Q: The target is an EAL domain-containing protein from Phyllobacteriaceae, possibly just one domain of it: MTMAQRDGTAGGRRSVRNDDGTLSAVDGMVVVRSAFQPVFRCQGERIVPVAFEALARPFRGATPLLPDSYFGQIAPGDLRSVEALVRHIHVQNAKLLPHGARRLFLNFHPAAVNAPATFEPALAALGEDLRQAGISPRDLVCEFTEHEETSPDALRHFVYALRARGFLIAVDDFGAAFSDPDRIARLTPDIVKMDGALARRHLDSADGFDELTRIVGTFRRQGIRCVIEGLETMRQVELARRTGAHFLQGFALAPPQAAPGDFTAPVAAGHDAQDAERLTAWN

The starting design is a 68-residue minibinder: MSYEEYITKTIEVFKDLLEKGLEEDEILSKANQIRILKNAIDELKEIGDTPDTREAIELAEEIIELLR

This is the structural model for those sequences.
Amino acid sequence: MTMAQRDGTAGGRRSVRNDDGTLSAVDGMVVVRSAFQPVFRCQGERIVPVAFEALARPFRGATPLLPDSYFGQIAPGDLRSVEALVRHIHVQNAKLLPHGARRLFLNFHPAAVNAPATFEPALAALGEDLRQAGISPRDLVCEFTEHEETSPDALRHFVYALRARGFLIAVDDFGAAFSDPDRIARLTPDIVKMDGALARRHLDSADGFDELTRIVGTFRRQGIRCVIEGLETMRQVELARRTGAHFLQGFALAPPQAAPGDFTAPVAAGHDAQDAERLTAWN
Amino acid sequence: MSYEEYITKTIEVFKDLLEKGLEEDEILSKANQIRILKNAIDELKEIGDTPDTREAIELAEEIIELLR
Repeated sequence: MTMAQRDGTAGGRRSVRNDDGTLSAVDGMVVVRSAFQPVFRCQGERIVPVAFEALARPFRGATPLLPDSYFGQIAPGDLRSVEALVRHIHVQNAKLLPHGARRLFLNFHPAAVNAPATFEPALAALGEDLRQAGISPRDLVCEFTEHEETSPDALRHFVYALRARGFLIAVDDFGAAFSDPDRIARLTPDIVKMDGALARRHLDSADGFDELTRIVGTFRRQGIRCVIEGLETMRQVELARRTGAHFLQGFALAPPQAAPGDFTAPVAAGHDAQDAERLTAWN
Repeated sequence: MSYEEYITKTIEVFKDLLEKGLEEDEILSKANQIRILKNAIDELKEIGDTPDTREAIELAEEIIELLR
């Protein structure tokens, strides 16, 4: 019998507490677990974890599934409740993270920002999950992607609803469509995350490095923090650090680690690109 | 969220910021927090001039002054 959450939604999905103390989301033959990937601050030569991003890890038996493939097969009418269940397990499992890592990043699917009827129940449920977990709203960073399909009014209302709950905001996947930094700054996010593929392409040339540095500088002058994600090699990490970005994330520093892992130290560099692709969730 | 609920929750957030102290760290920049608060003031003015929106605006202005 499932006791973790009662929402009455379709699908027969539920949370289950595992013997190791973590929660999983059960969806028929699929079990979704939490993984957490550290976000690192650069300060001179020091690179220290300051936050964790929660990532879904779906499995069929012992076989890992790509998160995109799992979520892509969810019926549109069920996606909101599935995402709410997955965020619920992430928040509960985040209690396993070290006390000194103050911030938790949670992803919101683009569909969640399209209408108040869609996002208000999800935000209310999230607020209750945080309260039960003893996590301050100020330690939550809500991460979402700005899409051309989202109406400007819906996006504005979503941002205001997040702020009225005391949450921090990260805009993900900057640069996937040659985004204008000034347009993104008008949303007044706390954080902008540079798309991993775009970041890697820019770091491959002097002209790309100069352009990425200019974009980072634009946000820095406005007080908006930049995360460069998707870093797969230590060469990319060193170049990304030189752009002036506040934060770095990527397999080269630490891959996502399944809960209840040991989150007190970064995993050493050395993971290959295949492992990075298999472990990195898009957001 | 109704306008009344939005205003009430916003007042709660602003009071909590004032009570527990403002923090600046690697994520929370003073400049960006001021911009966020100015946008909130603009929205509260768009809702209307009521005792509750006036309270929320006054709290936001107080926070802005502490950040400067």

How does it sit on the target?

A: All structures and binding effects here are computed, reflecting how a model judges the interface, and none is measured. The binder's first helix lies against target Tyr160, Ala164 and Arg165. In the loop that follows, binder Asp25 forms salt bridges with target Arg102 and Arg103, while binder Ile27 and Leu28 cover a largely hydrophobic patch. The second helix reaches target Pro189, Gln222 and Gly223. This design is the first template, the best so far, on which mutations are made.

Q: What happens to binding when the binder carries Arg35Ser?

A: Arg35, in the second helix, rests against target Thr188 and Gln222 and hydrogen-bonds to the latter's backbone. Binding probably deteriorates. The mutant cannot be placed reliably, but serine may be too short to make that bond.

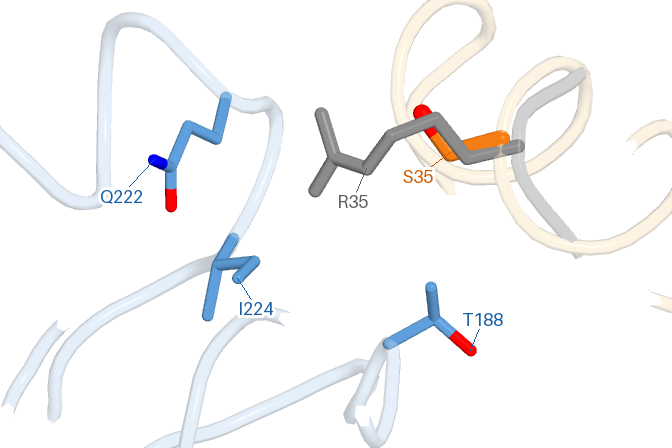
Arg35Ser near target Thr188, Gln222 and Ile224, with the old side chain gray, the new one orange and target residues blue. Dashes in these pictures mark polar contacts in a single prediction; a bond that most other predictions lack is treated as absent in the text.

Q: Is Asp16Arg an upgrade?

A: Asp16, in the first helix, only grazes target Arg138. The mutation is a large predicted downgrade, with no dependable binding geometry. Putting a positive charge near a target arginine plausibly causes repulsion.

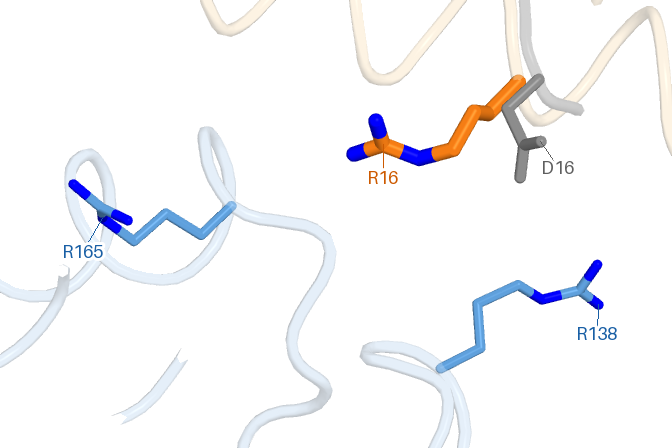
Asp16Arg beside target Arg138 and Arg165.

Q: Tell me whether Met1Gln affects binding.

A: Met1, at the binder's tip, touches target Glu120 and hydrogen-bonds to it through its own backbone. Predicted binding doesn't appear to change. Gln1 makes no lasting contact, which suggests that the terminal contact is dispensable. The template keeps methionine.

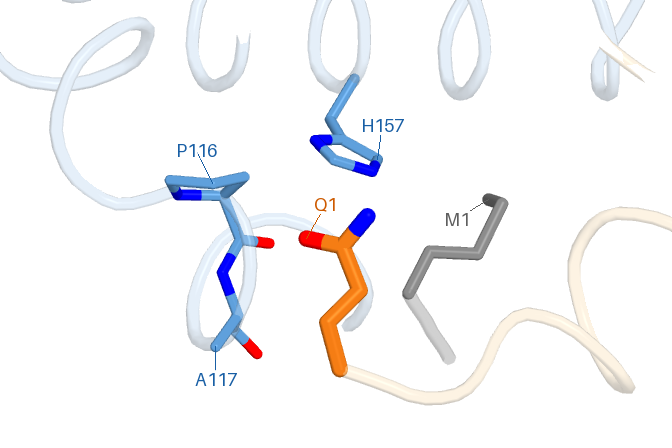
Met1Gln near target Pro116, Ala117 and His157, with the old binder laid onto the new pose.

Q: Relative to the template, is the Ile27Glu mutant tighter or looser?

A: Ile27 nestles from the loop against target Arg103, Ile191 and Phe247. The mutant is predicted to be far looser, and its placement is uncertain. Burying a carboxylate among hydrophobic groups is probably costly, even with an arginine nearby.

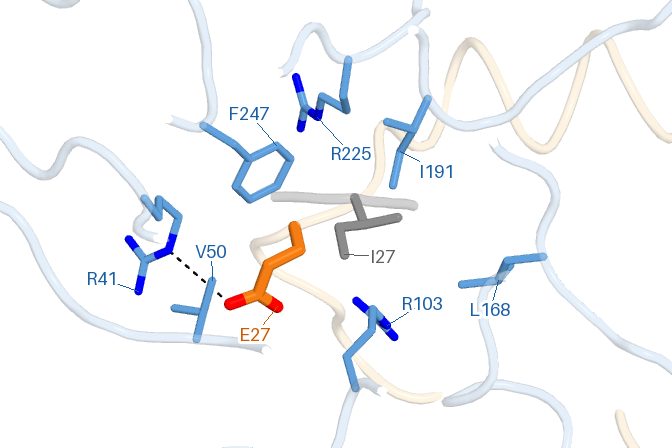
Ile27Glu among target Arg103, Leu168, Ile191 and Phe247.

Q: What happens with Glu26Tyr/Asn39Val?

A: Loop residue Glu26 lies against target Arg41 and Phe247, its backbone bonded to Arg225. Binder Asn39, in the second helix, just brushes target Tyr160, Arg186 and Thr188. Binding is expected to deteriorate. Tyr26 keeps the old contacts and adds packing and a hydrogen bond to target Val50, while Val39 has no steady partner. Losing an acid near target arginines may outweigh the gains, though either mutation could be responsible.

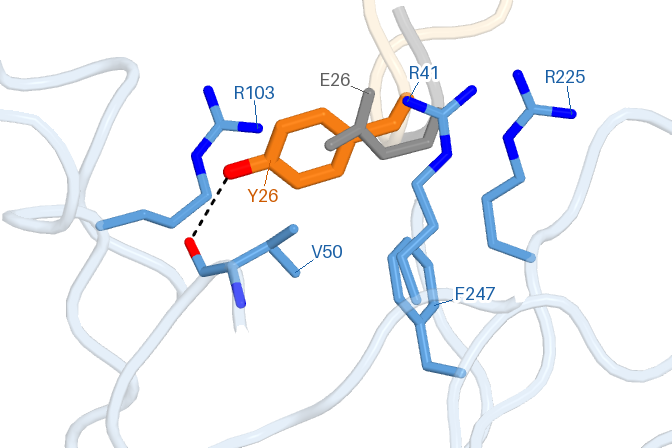
Glu26Tyr with target Arg41, Val50, Arg225 and Phe247.

Q: Is Val13His/Arg35Gly an upgrade?

A: Val13, in the first helix, sits on target Arg165 and Gly166, and binder Arg35 holds target Thr188 and Gln222. The prediction is a large downgrade, without a trustworthy pose. Glycine removes the arginine's reach and may loosen the helix, and histidine may crowd the target, but their effects cannot be separated.

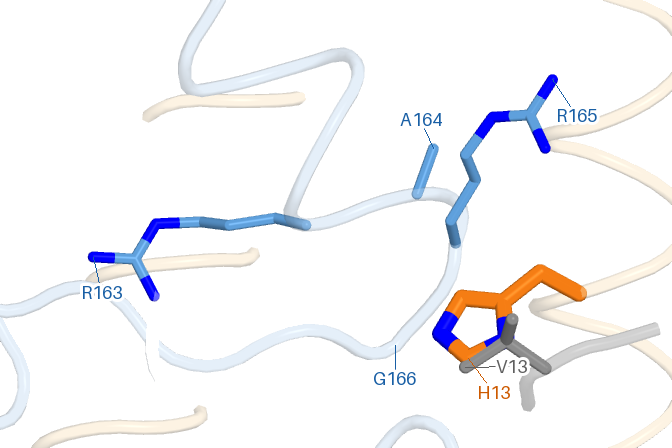
Val13His beside target Arg163, Ala164, Arg165 and Gly166.

Q: Does Glu26Met, replacing the loop glutamate next to target Arg41 and Phe247, affect binding?

A: It seems to: modelled binding weakens. Met26 retains those contacts and also reaches target Val50 and Arg103. As with tyrosine, packing grows while the charge disappears, which suggests that this arginine-rich area values the acid more.

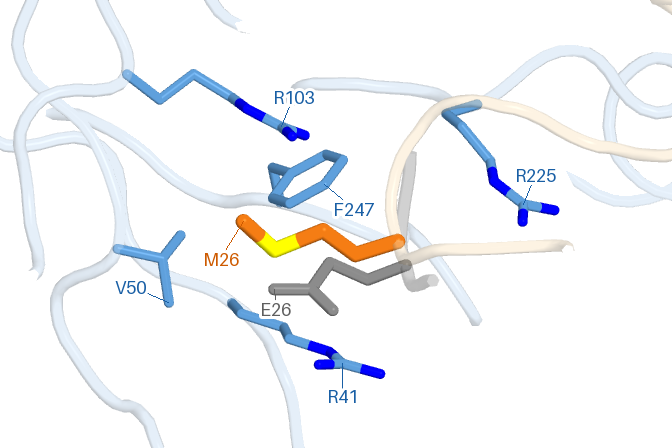
Glu26Met with target Arg41, Val50, Arg103 and Phe247.

Q: Is the Ile36Gln mutant a tighter or a looser binder?

A: Ile36, in the second helix, leans on target Arg163. The mutant is computed to be looser. Gln36 keeps that contact and adds hydrogen bonds to target Asp190 and the Thr188 backbone. These may not repay the cost of taking an amide out of water and giving up a hydrophobic side chain.

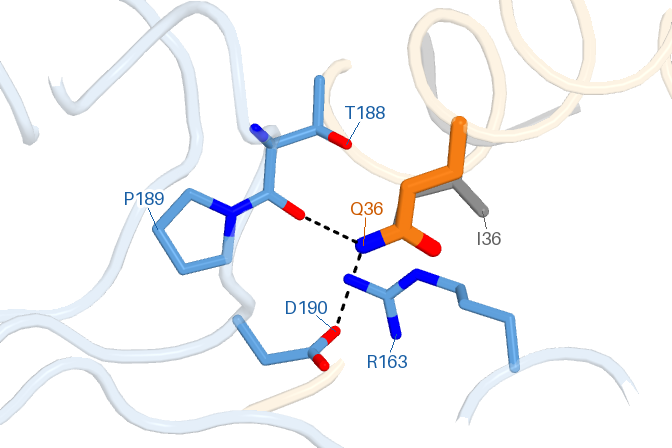
Ile36Gln near target Arg163, Thr188 and Asp190.

Q: What happens with Ile27Met/Ile36Met, which changes the isoleucines on the target's hydrophobic patch and on its Arg163?

A: Predicted binding deteriorates, and no clear pose emerges. Methionine is hydrophobic too, so isoleucine's branched, less flexible shape may matter at one or both sites.

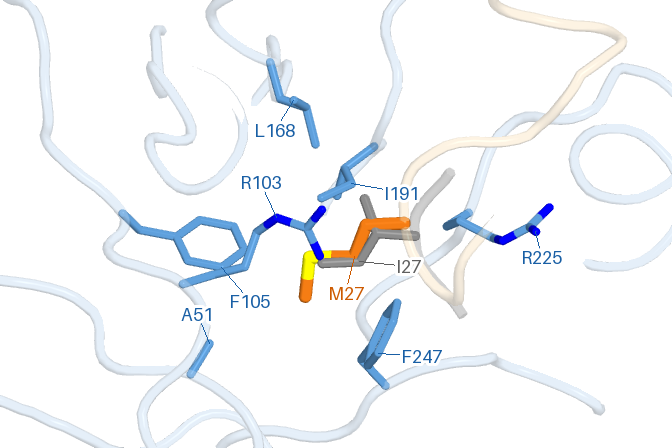
Ile27Met among target Arg103, Leu168, Ile191 and Phe247.

Q: Is Asn32Ala an upgrade?

A: Asn32, in the second helix, hydrogen-bonds to the backbone of target Pro189 and touches Gly223. This is a large downgrade in the predictions, and the mutant has no reliable placement. Alanine cannot make the side-chain bond, which may anchor the helix.

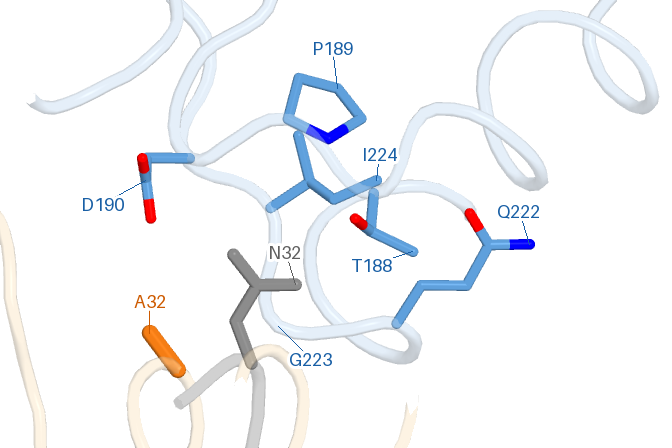
Asn32Ala near target Pro189, Asp190 and Gly223.

Q: Tell me whether Asn32His/Glu43Gln affects binding.

A: This replaces the same asparagine along with Glu43, which rests on target Tyr160 from farther along the helix. It seems to: predicted binding improves, and the mutant becomes the template. His32 hydrogen-bonds to target Asp190 and the backbones of Pro189 and Gly223, while Gln43 stays on target Tyr160. Binder Ser29 lets go of target Gly223. The histidine's wider network is a likely reason, but neither mutation is tested alone.

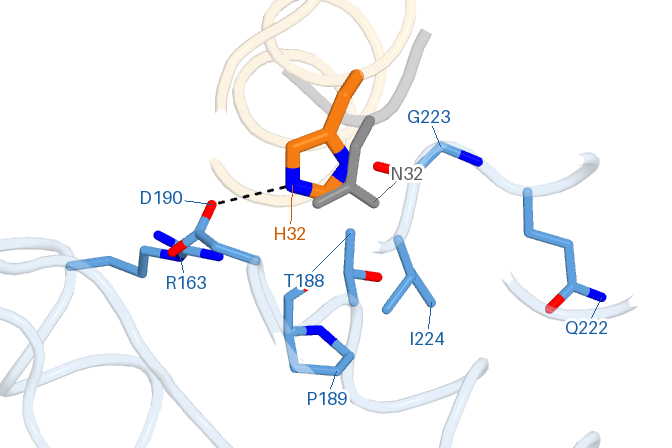
Asn32His with target Thr188, Pro189, Asp190 and Gly223.

Q: Relative to this template, is Val13Asn tighter or looser? It replaces the valine on target Arg165 and Gly166.

A: Tighter, by prediction, so it is carried forward. Asn13 only skims the target from Arg163 to Gly166, while binder Gln43 gains a hydrogen bond to target Tyr160 and binder Met1 reaches target Ala161. An amide may suit the exposed backbone at the end of the target helix, though these light contacts don't establish that.

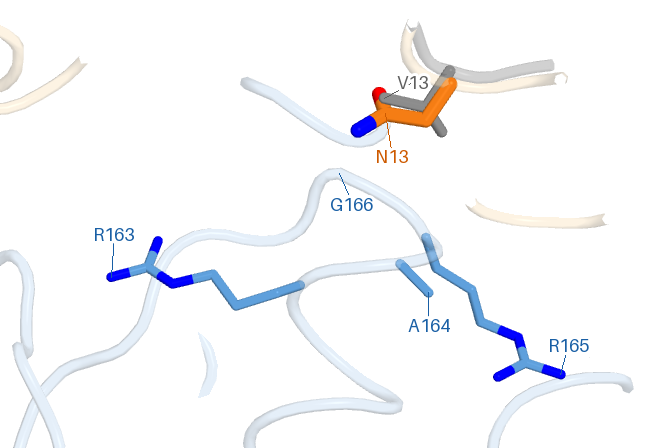
Val13Asn beside target Arg163, Ala164, Arg165 and Gly166.

Q: What happens when the binder carries Tyr6Gln?

A: Tyr6, in the first helix, lies on target Tyr160 and Ala164. Binding is expected to improve, and the mutation joins the template. Gln6 keeps both contacts and adds target Ala161. Binder Tyr3 now meets target His157 and Tyr160, and binder Ile7 also reaches Tyr160. The smaller side chain perhaps lets the helix settle closer.

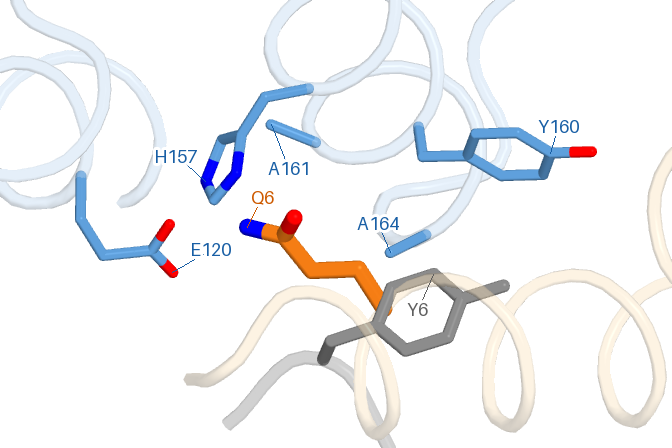
Tyr6Gln with target His157, Tyr160, Ala161 and Ala164.

Q: Is Ser29Ala an upgrade?

A: In this template, loop residue Ser29 has only a glancing contact with target Arg225. The mutation is a large predicted downgrade, leaving the pose unresolved. Target contacts don't explain this; the hydroxyl might help hold the binder's own loop in shape.

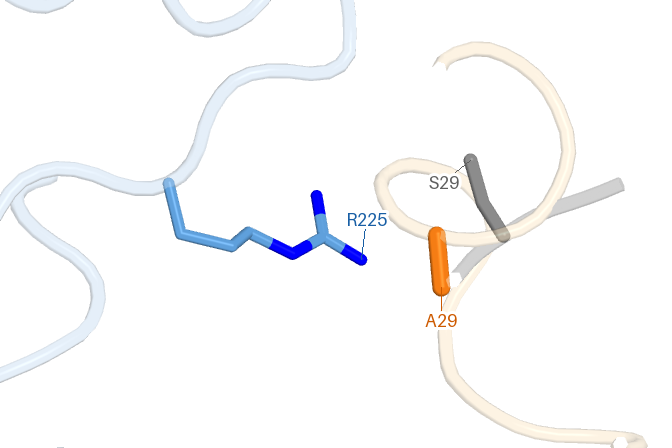
Ser29Ala near target Arg225, with the mutant laid onto the template's pose.

Q: Does Ile7Trp affect binding?

A: Ile7, in the first helix, presses on target Tyr160. The change seems to matter: computed binding weakens. Trp7 still touches Tyr160, but binder Thr10 and Asn39 lose their interactions with it, and binder Gln6 leaves target Ala164. The bulky ring may displace its neighbours.

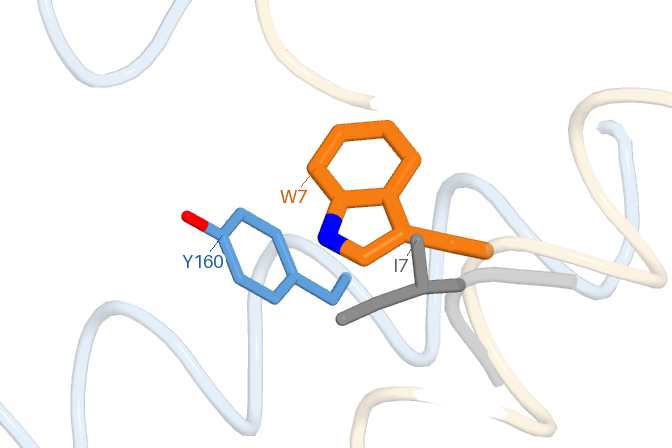
Ile7Trp beside target Tyr160.

Q: Which design is best overall?

A: The one carrying Tyr6Gln/Val13Asn/Asn32His/Glu43Gln, which has a confidently modelled interface and is predicted to bind far better than the start: MSYEEQITKTIENFKDLLEKGLEEDEILSKAHQIRILKNAIDQLKEIGDTPDTREAIELAEEIIELLR

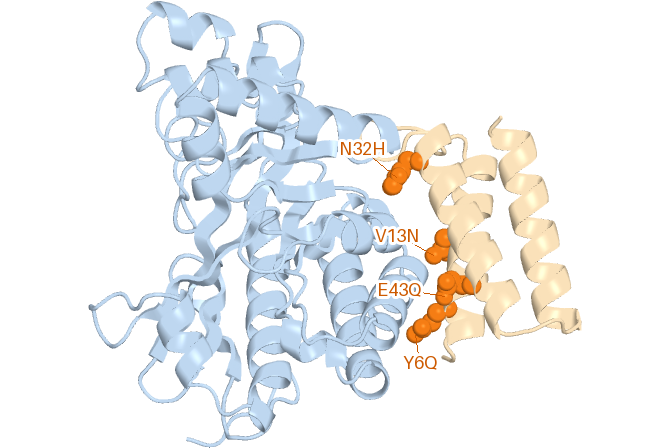
The whole final complex, with the target pale blue, the binder pale orange and the side chains that differ from the start as orange spheres.

Q: What does this target want from a binder?

A: Along the first helix, the predictions favor modest polar side chains at positions 6 and 13. Gln6 lies on the target helix, and in the final model Asn13 hydrogen-bonds to the backbone of target Arg163 and Ala164. Binder Tyr3, Ile7 and Thr10 gather around target Tyr160, joined by Asn39 and Gln43 from the second helix.

In the loop, they favor an acid at 26 beside target Arg41, branched hydrophobic isoleucine at 27 against target Ile191 and Phe247, and serine at 29. In the second helix, they favor a hydrogen-bonding residue at 32, best seen as histidine together with Gln43, a long arginine at 35 reaching target Gln222, and isoleucine at 36 on target Arg163.

They disfavor arginine at 16, an acid at 27, tryptophan at 7, and trimming the side chains at 29, 32 or 35. Extra contacts alone are a poor guide: mutants at 26 and 36 gain them and are still predicted to bind more weakly.